The target is a bacterial addiction module antitoxin.

Target sequence: MRELIWTHRALKRLDDIADFIARDNPVRAQTFVTELRNKLEVLRTQPLGRSGRVFGTKELVLHPNYLAVYRIKGDQVQVLTILHTAQNK

Starting nanobody (both chains are numbered sequentially): QVQLVESGGGLVQPGGSLRLSCAASGFTLIDAIMYWVRQAPGKGPEWLSHMIGSDGSTKYTDSVKGRFTISRDNAKNTLYLQMNSLKPDDTAVYYCVADLGTIDDDEYWGQGTQVTVSS

Structure prediction before any mutation:
Amino acid sequence: MRELIWTHRALKRLDDIADFIARDNPVRAQTFVTELRNKLEVLRTQPLGRSGRVFGTKELVLHPNYLAVYRIKGDQVQVLTILHTAQNK
Amino acid sequence: QVQLVESGGGLVQPGGSLRLSCAASGFTLIDAIMYWVRQAPGKGPEWLSHMIGSDGSTKYTDSVKGRFTISRDNAKNTLYLQMNSLKPDDTAVYYCVADLGTIDDDEYWGQGTQVTVSS
């Protein structure tokens, strides 16, 4: 089982997502972010998703509008950022 | 420009203690995964401990667990390694290493500080 590491950048992206939703629905913002975090827990045991655009990264779709960019490095799974799917290049 | 400067190494008797410091500049410790790595003569590098900048969580390799403690002072942007119960096998150059968690996957290394444990 690998260590799941959230970079500060990835956590700030989650905060931005929560802030956007919270403008209209603070409860939904909280539950949505929790759902995204929970979907990434599987990466401790299974390297799900597809090869990322940047060499050495992988992408896991968390929601139709969001994906995580992550990297496996030794015993670590590093969540590098969360992208909106329309911004995915 | 990222810089890591280790200090606090020296000669110590078996059973002694040392505290290493790593002064970081060009980034904040919160943004990085910080490591202590040592390299003894004629051996490959041994990754001893890390601290995840975003939440402060730590891990240790079995050979130092219980004897070494990684810590930081975010206000001083400085990482520490407290080394207790030192053994001759702990003799090595100790490096501070930063992984900034960027897509480029770059690691930054300090110049190292020598620790010698000898009677």
């Amino acid at each position: 089982m690998r260590e799941l590491i959230w970079t500060h950048r990835a956590l700030k992206r989650l905060d931005d997502i929560a802030d956007f939703i919270a403008r209209d629905n603070p409860v939904r913002a909280q539950t949505f972010v929790t759902e995204l975090r929970n979907k990434l827990e599987v990466l401790r045991t299974q390297p799900l998703g597809r090869s990322g655009r940047v060499f050495g990264t992988k992408e896991l779709v968390l929601h139709p509008n969001y994906l995580a960019v992550y990297r496996i490095k030794g015993d670590q799974v590093q969540v590098l950022t969360i992208l909106h799917t329309a911004q995915n290049k | 420009q990222v810089q890591l400067v280790e200090s606090g190494g020296g000669l110590v008797q078996p059973g002694g203690s040392l505290r290493l410091s790593c002064a970081a500049s060009g980034f904040t410790l919160i943004d990085a995964i910080m490591y202590w790595v040592r390299q003894a003569p004629g051996k490959g590098p041994e990754w001893l401990s890390h601290m995840i900048g975003s939440d402060g969580s730590t891990k240790y390799t079995d050979s130092v667990k219980g004897r070494f403690t990684i810590s930081r002072d975010n206000a001083k942007n400085t990482l520490y390694l407290q080394m207790n119960s030192l053994k001759p096998d702990d003799t090595a150059v100790y490096y501070c290493v930063a992984d900034l968690g960027t897509i480029d996957d770059d690691e930054y290394w300090g110049q190292g500080t020598q620790v010698t444990v000898s009677s």

All structures and binding effects described here are computed, and none has been measured.

The first candidate carries D99->R/T102->E in CDR3, and its predicted affinity is much lower than that of the starting nanobody. In the starting design, D99 forms salt bridges with target R71 and K73 and a hydrogen bond with Q78, while the backbone of binder T102 bonds to target R71. The candidate cannot be placed reliably on the target. Arginine facing two positive residues is a plausible cause, although the two mutations are not separated.

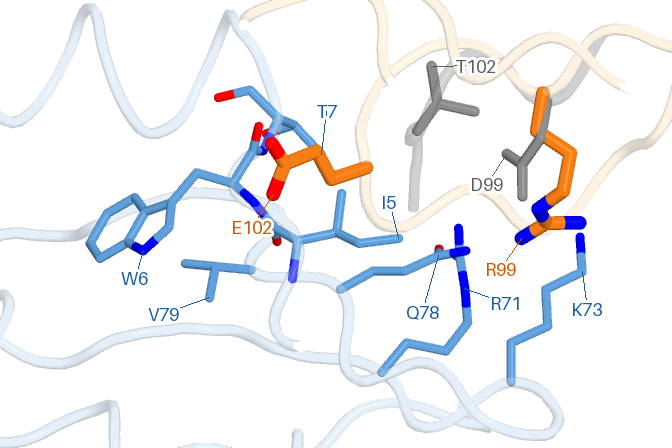
D99->R/T102->E overlaid on the earlier pose near target R71, K73 and Q78, with old side chains in gray, new ones in orange and target residues in blue. Dashes in these pictures mark polar contacts in a single prediction; a bond that most other predictions lack is treated as absent in the text.

S54->I, in CDR2, is computed to be strongly unfavorable relative to the parent sequence, meaning the best design so far. The serine donates a hydrogen bond to the backbone of target W6 and rests against H8. Isoleucine has no hydroxyl to make that bond, which may matter in this background, but the model yields no dependable complex to inspect.

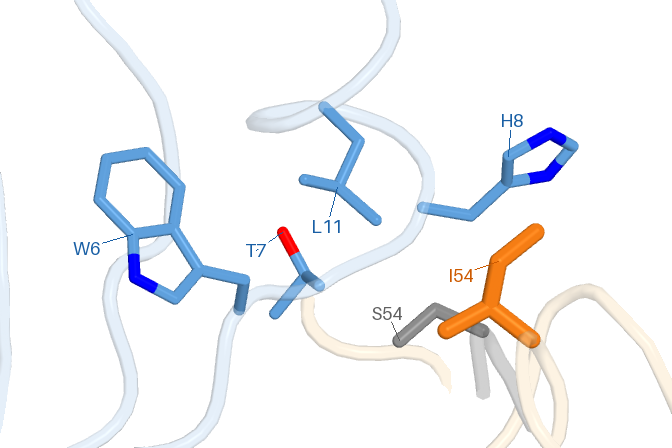
S54->I beside target W6, T7, H8 and L11.

With H50->R in CDR2, predicted affinity is essentially unchanged. The histidine's hydrogen bond to target E3 becomes a salt bridge, and binder K59 also pairs with E3. The added charge pairing may only offset the cost of stripping water from these groups. The parent sequence keeps H50.

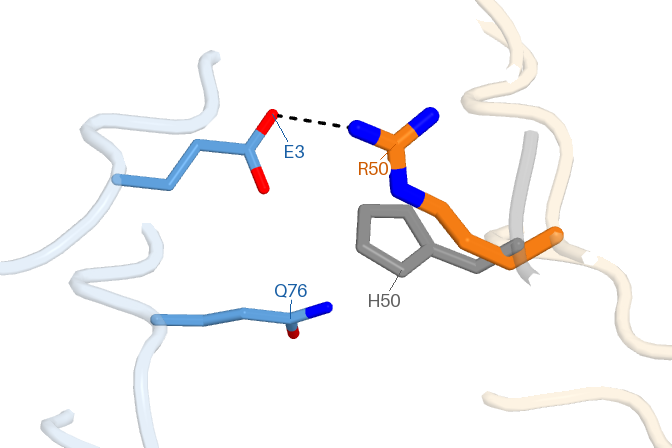
H50->R with target E3 and Q76.

The CDR3 mutation G101->L gives higher predicted affinity. Glycine offers only a backbone hydrogen bond to target R9, whereas leucine lies against T7 and Q78 on the target's strands. Binder I33 loses its contact with Q78, but the surface covered by the new nonpolar side chain probably more than compensates. This candidate becomes the parent sequence.

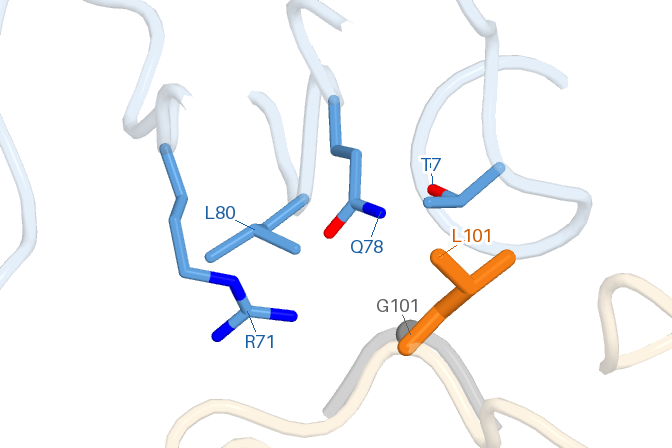
G101->L among target T7, R71, Q78 and L80.

Predicted affinity is lower for H50->E/D105->N, which alters CDR2 and CDR3. Glutamate at 50 gains a hydrogen bond to target Q76 but sits near the like charge of E3. Asparagine at 105 still lies against target R71 and K73, yet exchanges two salt bridges for a hydrogen bond to K73. Either change could weaken charge complementarity, and a new salt bridge from binder K59 to target E3 does not appear to make up for it. Neither mutation is kept.

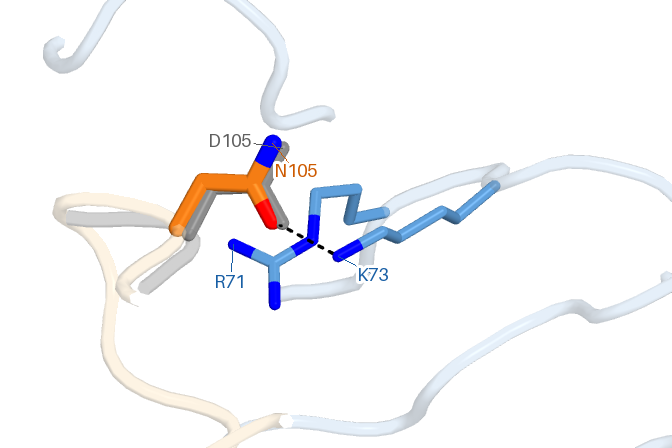
D105->N next to target R71 and K73.

I52->F/D105->W introduces aromatic residues into CDR2 and CDR3 and is computed to be highly unfavorable. In the parent sequence, I52 contacts target I5 and D105 pairs with target R71 and K73. No convincing binding geometry emerges for the candidate, so crowding by the rings and loss of the negative charge both remain possible explanations.

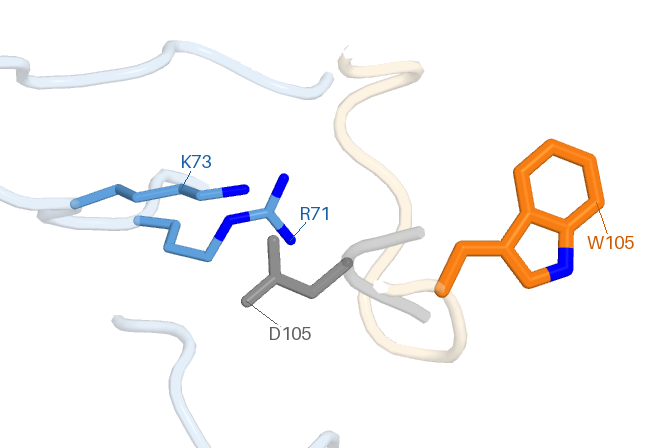
D105->W superimposed on the earlier pose, with target R71 and K73.

For S54->L/D105->R, predicted affinity is far lower. Leucine retains contact with target H8 but gives up the serine's bond to the W6 backbone, and binder I30 no longer rests on H8. Arginine at 105 only grazes target R71, and both salt bridges are gone. This is consistent with repulsion by the target's basic pair, though the leucine may share responsibility.

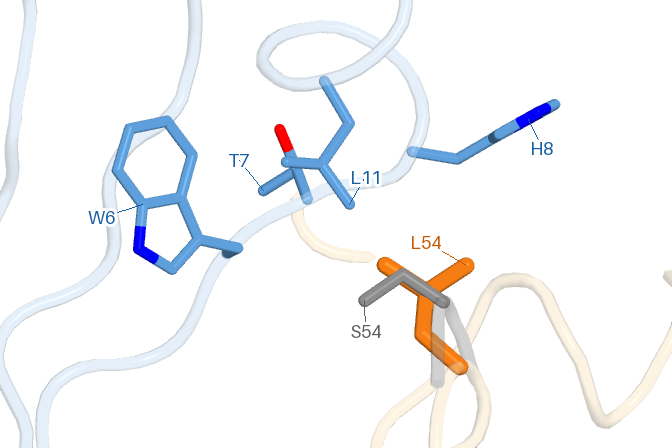
S54->L alongside target W6, T7, H8 and L11.

Shortening isoleucines in CDR1 and CDR3 with I30->T/I103->V is computed to be unfavorable. Threonine scarcely reaches target H8, against which I30 sits in the parent sequence. Valine keeps the contact with V54 in a target loop, but has one carbon fewer to bury. The candidate may lose some packing at either site without gaining a bond in return, and it is not retained.

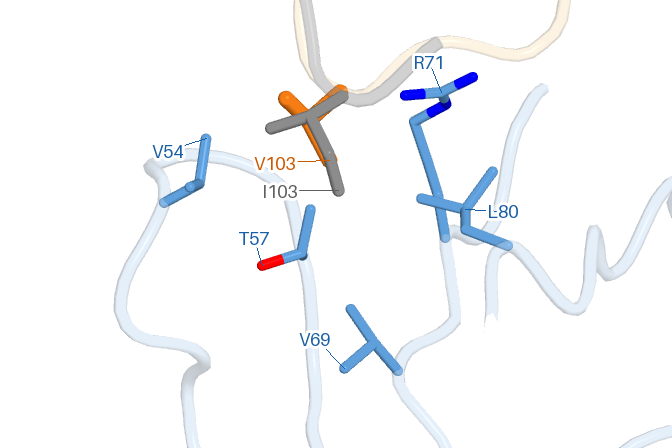
I103->V near target V54, V69, R71 and L80.

S54->N on its own lowers predicted affinity. Asparagine preserves the hydrogen bond to the backbone of target W6 and contacts L11 in place of H8, while binder I30 also loses H8. Keeping the W6 bond is therefore not sufficient, and looser contact with this part of the target helix may explain the decline.

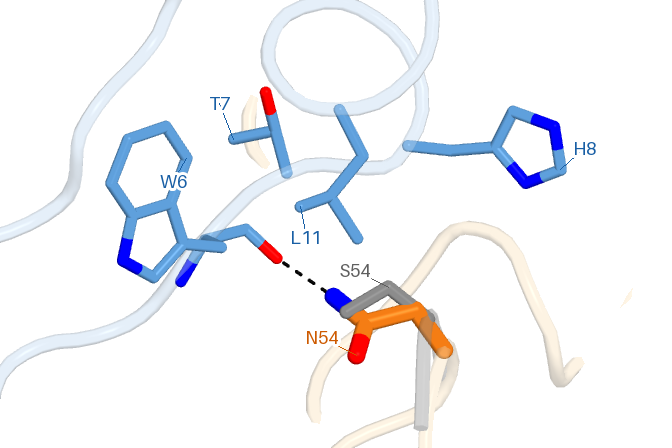
S54->N with target W6, T7, H8 and L11.

The candidate Y35->Q/D99->S, with mutations in CDR1 and CDR3, also has lower predicted affinity. Glutamine finds no stable partner where tyrosine hydrogen-bonds to target Q76. Serine only brushes target K73, replacing the aspartate's salt bridge to that residue and its hydrogen bond to Q78. Binder I33, H50 and E107 additionally lose their respective interactions with target I5, E3 and K73. The spread of these losses suggests that one or both original residues help seat the nanobody on the target's strands.

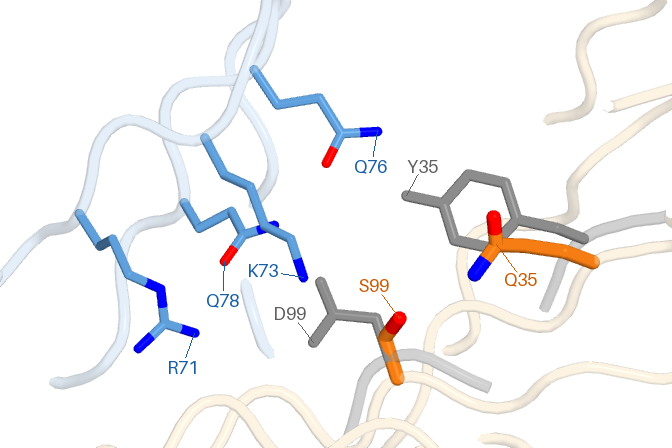
Y35->Q/D99->S facing target R71, K73, Q76 and Q78.

S54->M/I103->K is computed to be very unfavorable. Methionine cannot reproduce the serine's bond to the target W6 backbone, and lysine puts a charge where isoleucine meets the nonpolar target V54. Either could be costly, but the modelled complex is too uncertain to distinguish them.

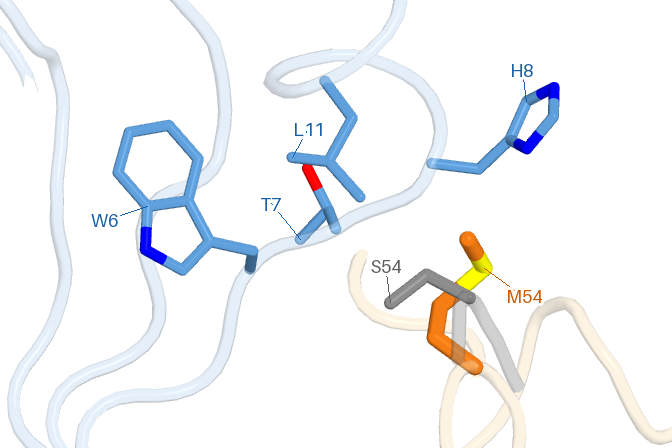
S54->M close to target W6, T7, H8 and L11.

With the single mutation I30->Q, predicted affinity is lower. Glutamine makes only marginal contact with target H8, much as threonine does, so it seems to give up the isoleucine's packing without a local replacement. Binder K59 gains a salt bridge to target E3, again with no net predicted benefit. The parent sequence still differs from the start only by G101->L.

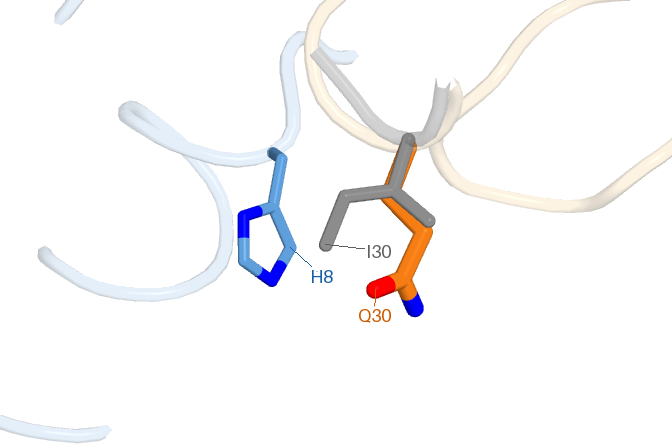
I30->Q and target H8.

The combination I30->D/S54->I yields higher predicted affinity. Residue 30 trades packing against target H8 for a backbone hydrogen bond to it, while the neighboring binder D31 loses its own bond to H8. Isoleucine at 54 gives up the target W6 bond and instead nestles against T7, H8 and L11, at the start of the helix. The same S54->I mutation is strongly unfavorable in the calculation on the starting design, so its effect appears to depend on context. D30, the L101 now present, or both may allow it to settle here. The two mutations enter the parent sequence together.

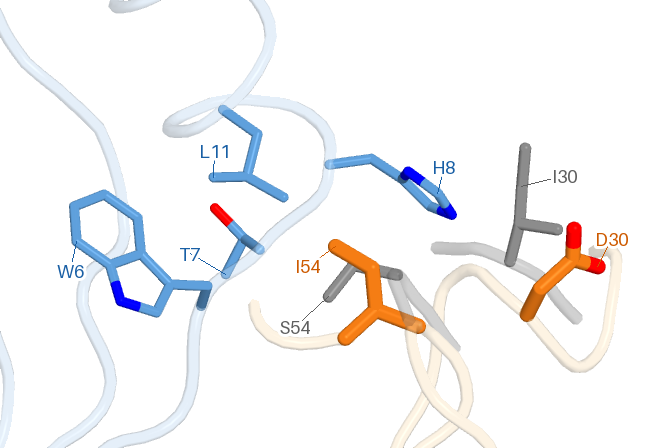
I30->D/S54->I around target W6, T7, H8 and L11.

D105->P is computed to be unfavorable. Proline stays against target R71 but loses contact with K73 and forms neither salt bridge, and new packing between binder E107 and target K73 does not recover the loss. This single mutation supports a role for the negative charge at 105, although proline may also constrain the CDR3 backbone.

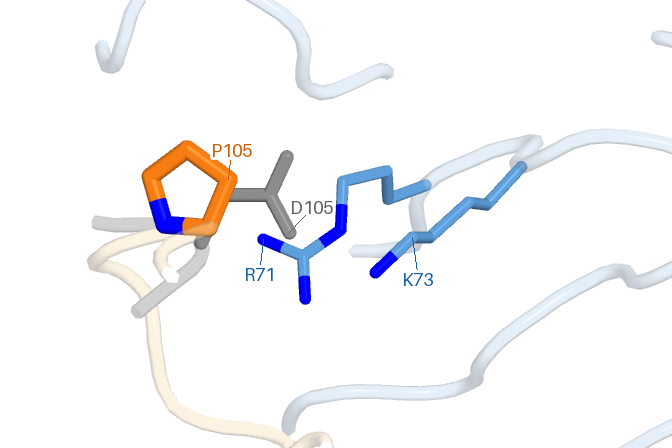
D105->P beside target R71 and K73.

Predicted affinity is much lower with T102->D/D105->T. Aspartate at 102 keeps the backbone bond to target R71 and adds a salt bridge to R9, and binder D99 also pairs with R71. Threonine at 105, however, loses both salt bridges and hardly meets R71. Together with the proline result, this suggests that charge pairs elsewhere do not replace those of D105, though a cost from D102 itself cannot be excluded.

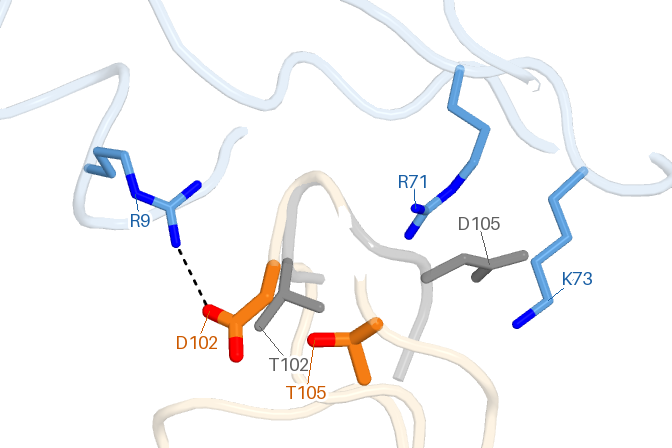
T102->D/D105->T with target R9, R71 and K73.

The double reversion I54->S/L101->G is computed to be strongly unfavorable. Serine regains its bond to the target W6 backbone but leaves the contacts with T7, H8 and L11 unmade. Glycine only skims target T7, R9 and L80, without the leucine's packing on T7 and Q78, and binder D30 loses its backbone bond to target H8. The two aliphatic side chains thus appear jointly important, and both stay in the parent sequence.

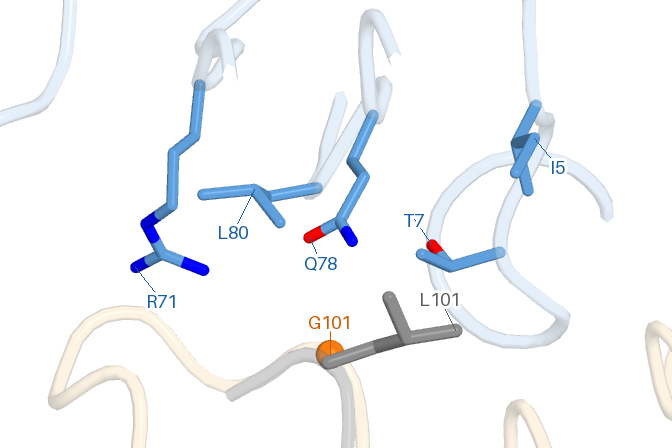
L101->G amid target I5, T7, R71, Q78 and L80.

T102->I/E107->F, both in CDR3, makes predicted affinity far lower. Phenylalanine cannot form the salt bridge that E107 makes with target K73. T102 binds target R71 through its backbone, so isoleucine would presumably act indirectly, perhaps by changing the shape of the loop. The predicted pose is unreliable and settles neither possibility.

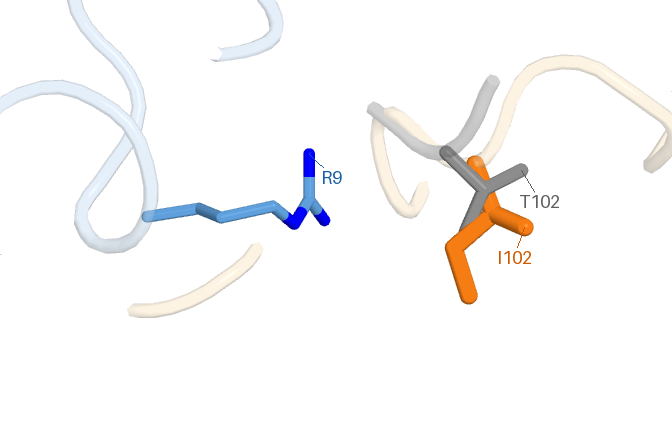
T102->I laid over the earlier pose near target R9.

By itself, I103->H is computed to be highly unfavorable. In the parent sequence, isoleucine sits against target V54 and L80 while its backbone bonds to R71. The candidate has no well-defined placement on the target. A flat, polar imidazole probably suits this aliphatic patch poorly, which would also fit the result for the lysine-containing candidate.

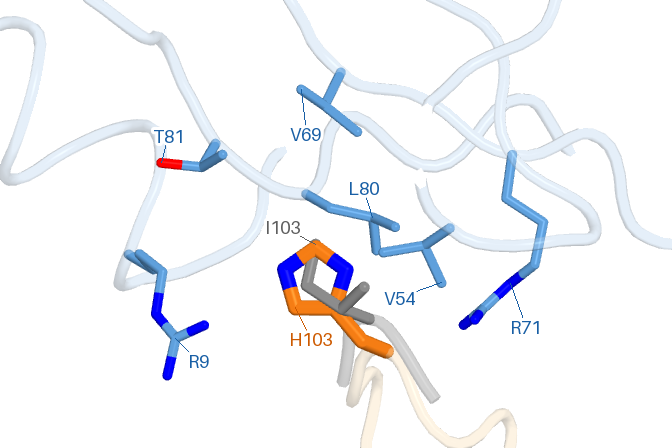
I103->H among target V54, V69, R71 and L80.

For I33->V/E107->D, which shortens a side chain in each of CDR1 and CDR3, predicted affinity is higher. Valine only lightly touches target I5 and Q76, whereas isoleucine rests against I5. Aspartate preserves the salt bridge to target K73. These contacts do not explain the gain, and neither mutation can be credited alone. Both are carried forward.

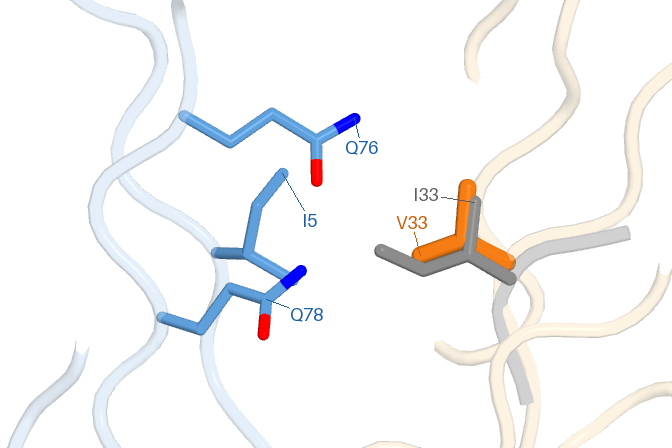
I33->V near target I5, Q76 and Q78.

The best design overall carries I30->D/I33->V/S54->I/G101->L/E107->D. Its predicted affinity is much higher than that of the starting nanobody, and its modelled interface is of moderate confidence.

Final sequence: QVQLVESGGGLVQPGGSLRLSCAASGFTLDDAVMYWVRQAPGKGPEWLSHMIGIDGSTKYTDSVKGRFTISRDNAKNTLYLQMNSLKPDDTAVYYCVADLLTIDDDDYWGQGTQVTVSS

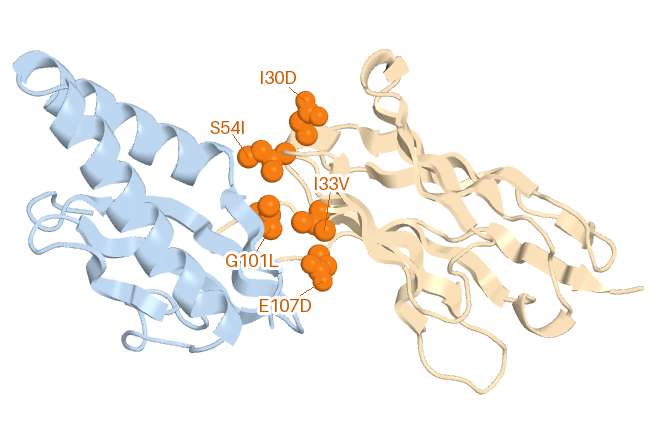
The whole final complex, with the target in pale blue, the binder in pale orange and side chains that differ from the start as orange spheres.

Against this target, the predictions favor a binder that combines acidic and aliphatic side chains in CDR3. Aspartates at 99, 105 and 107 face the basic pair formed by target R71 and K73, and every candidate that removes one of these charges has lower predicted affinity. Leucine at 101 covers target I5, T7 and Q78, and isoleucine at 103 covers target V54 and L80, while the binder backbone from 101 to 103 bonds to target R9 and R71. At the start of the target helix, isoleucine at 54 is favored in the presence of D30 and L101. The strand contacts are completed by binder Y35 with target Q76, binder I52 with target E3 and I5, and binder H50 with target E3, where arginine is predicted to do about as well.

The calculations argue against positive or neutral replacements for the CDR3 aspartates, polar or charged residues at 103, and a return to small residues at both 54 and 101. Glutamate at 50 and aromatic residues at 52, 105 or 107 are also suspect, although each is tested only alongside another mutation. Extra salt bridges to target E3 or R9 bring no predicted gain in the candidates that form them.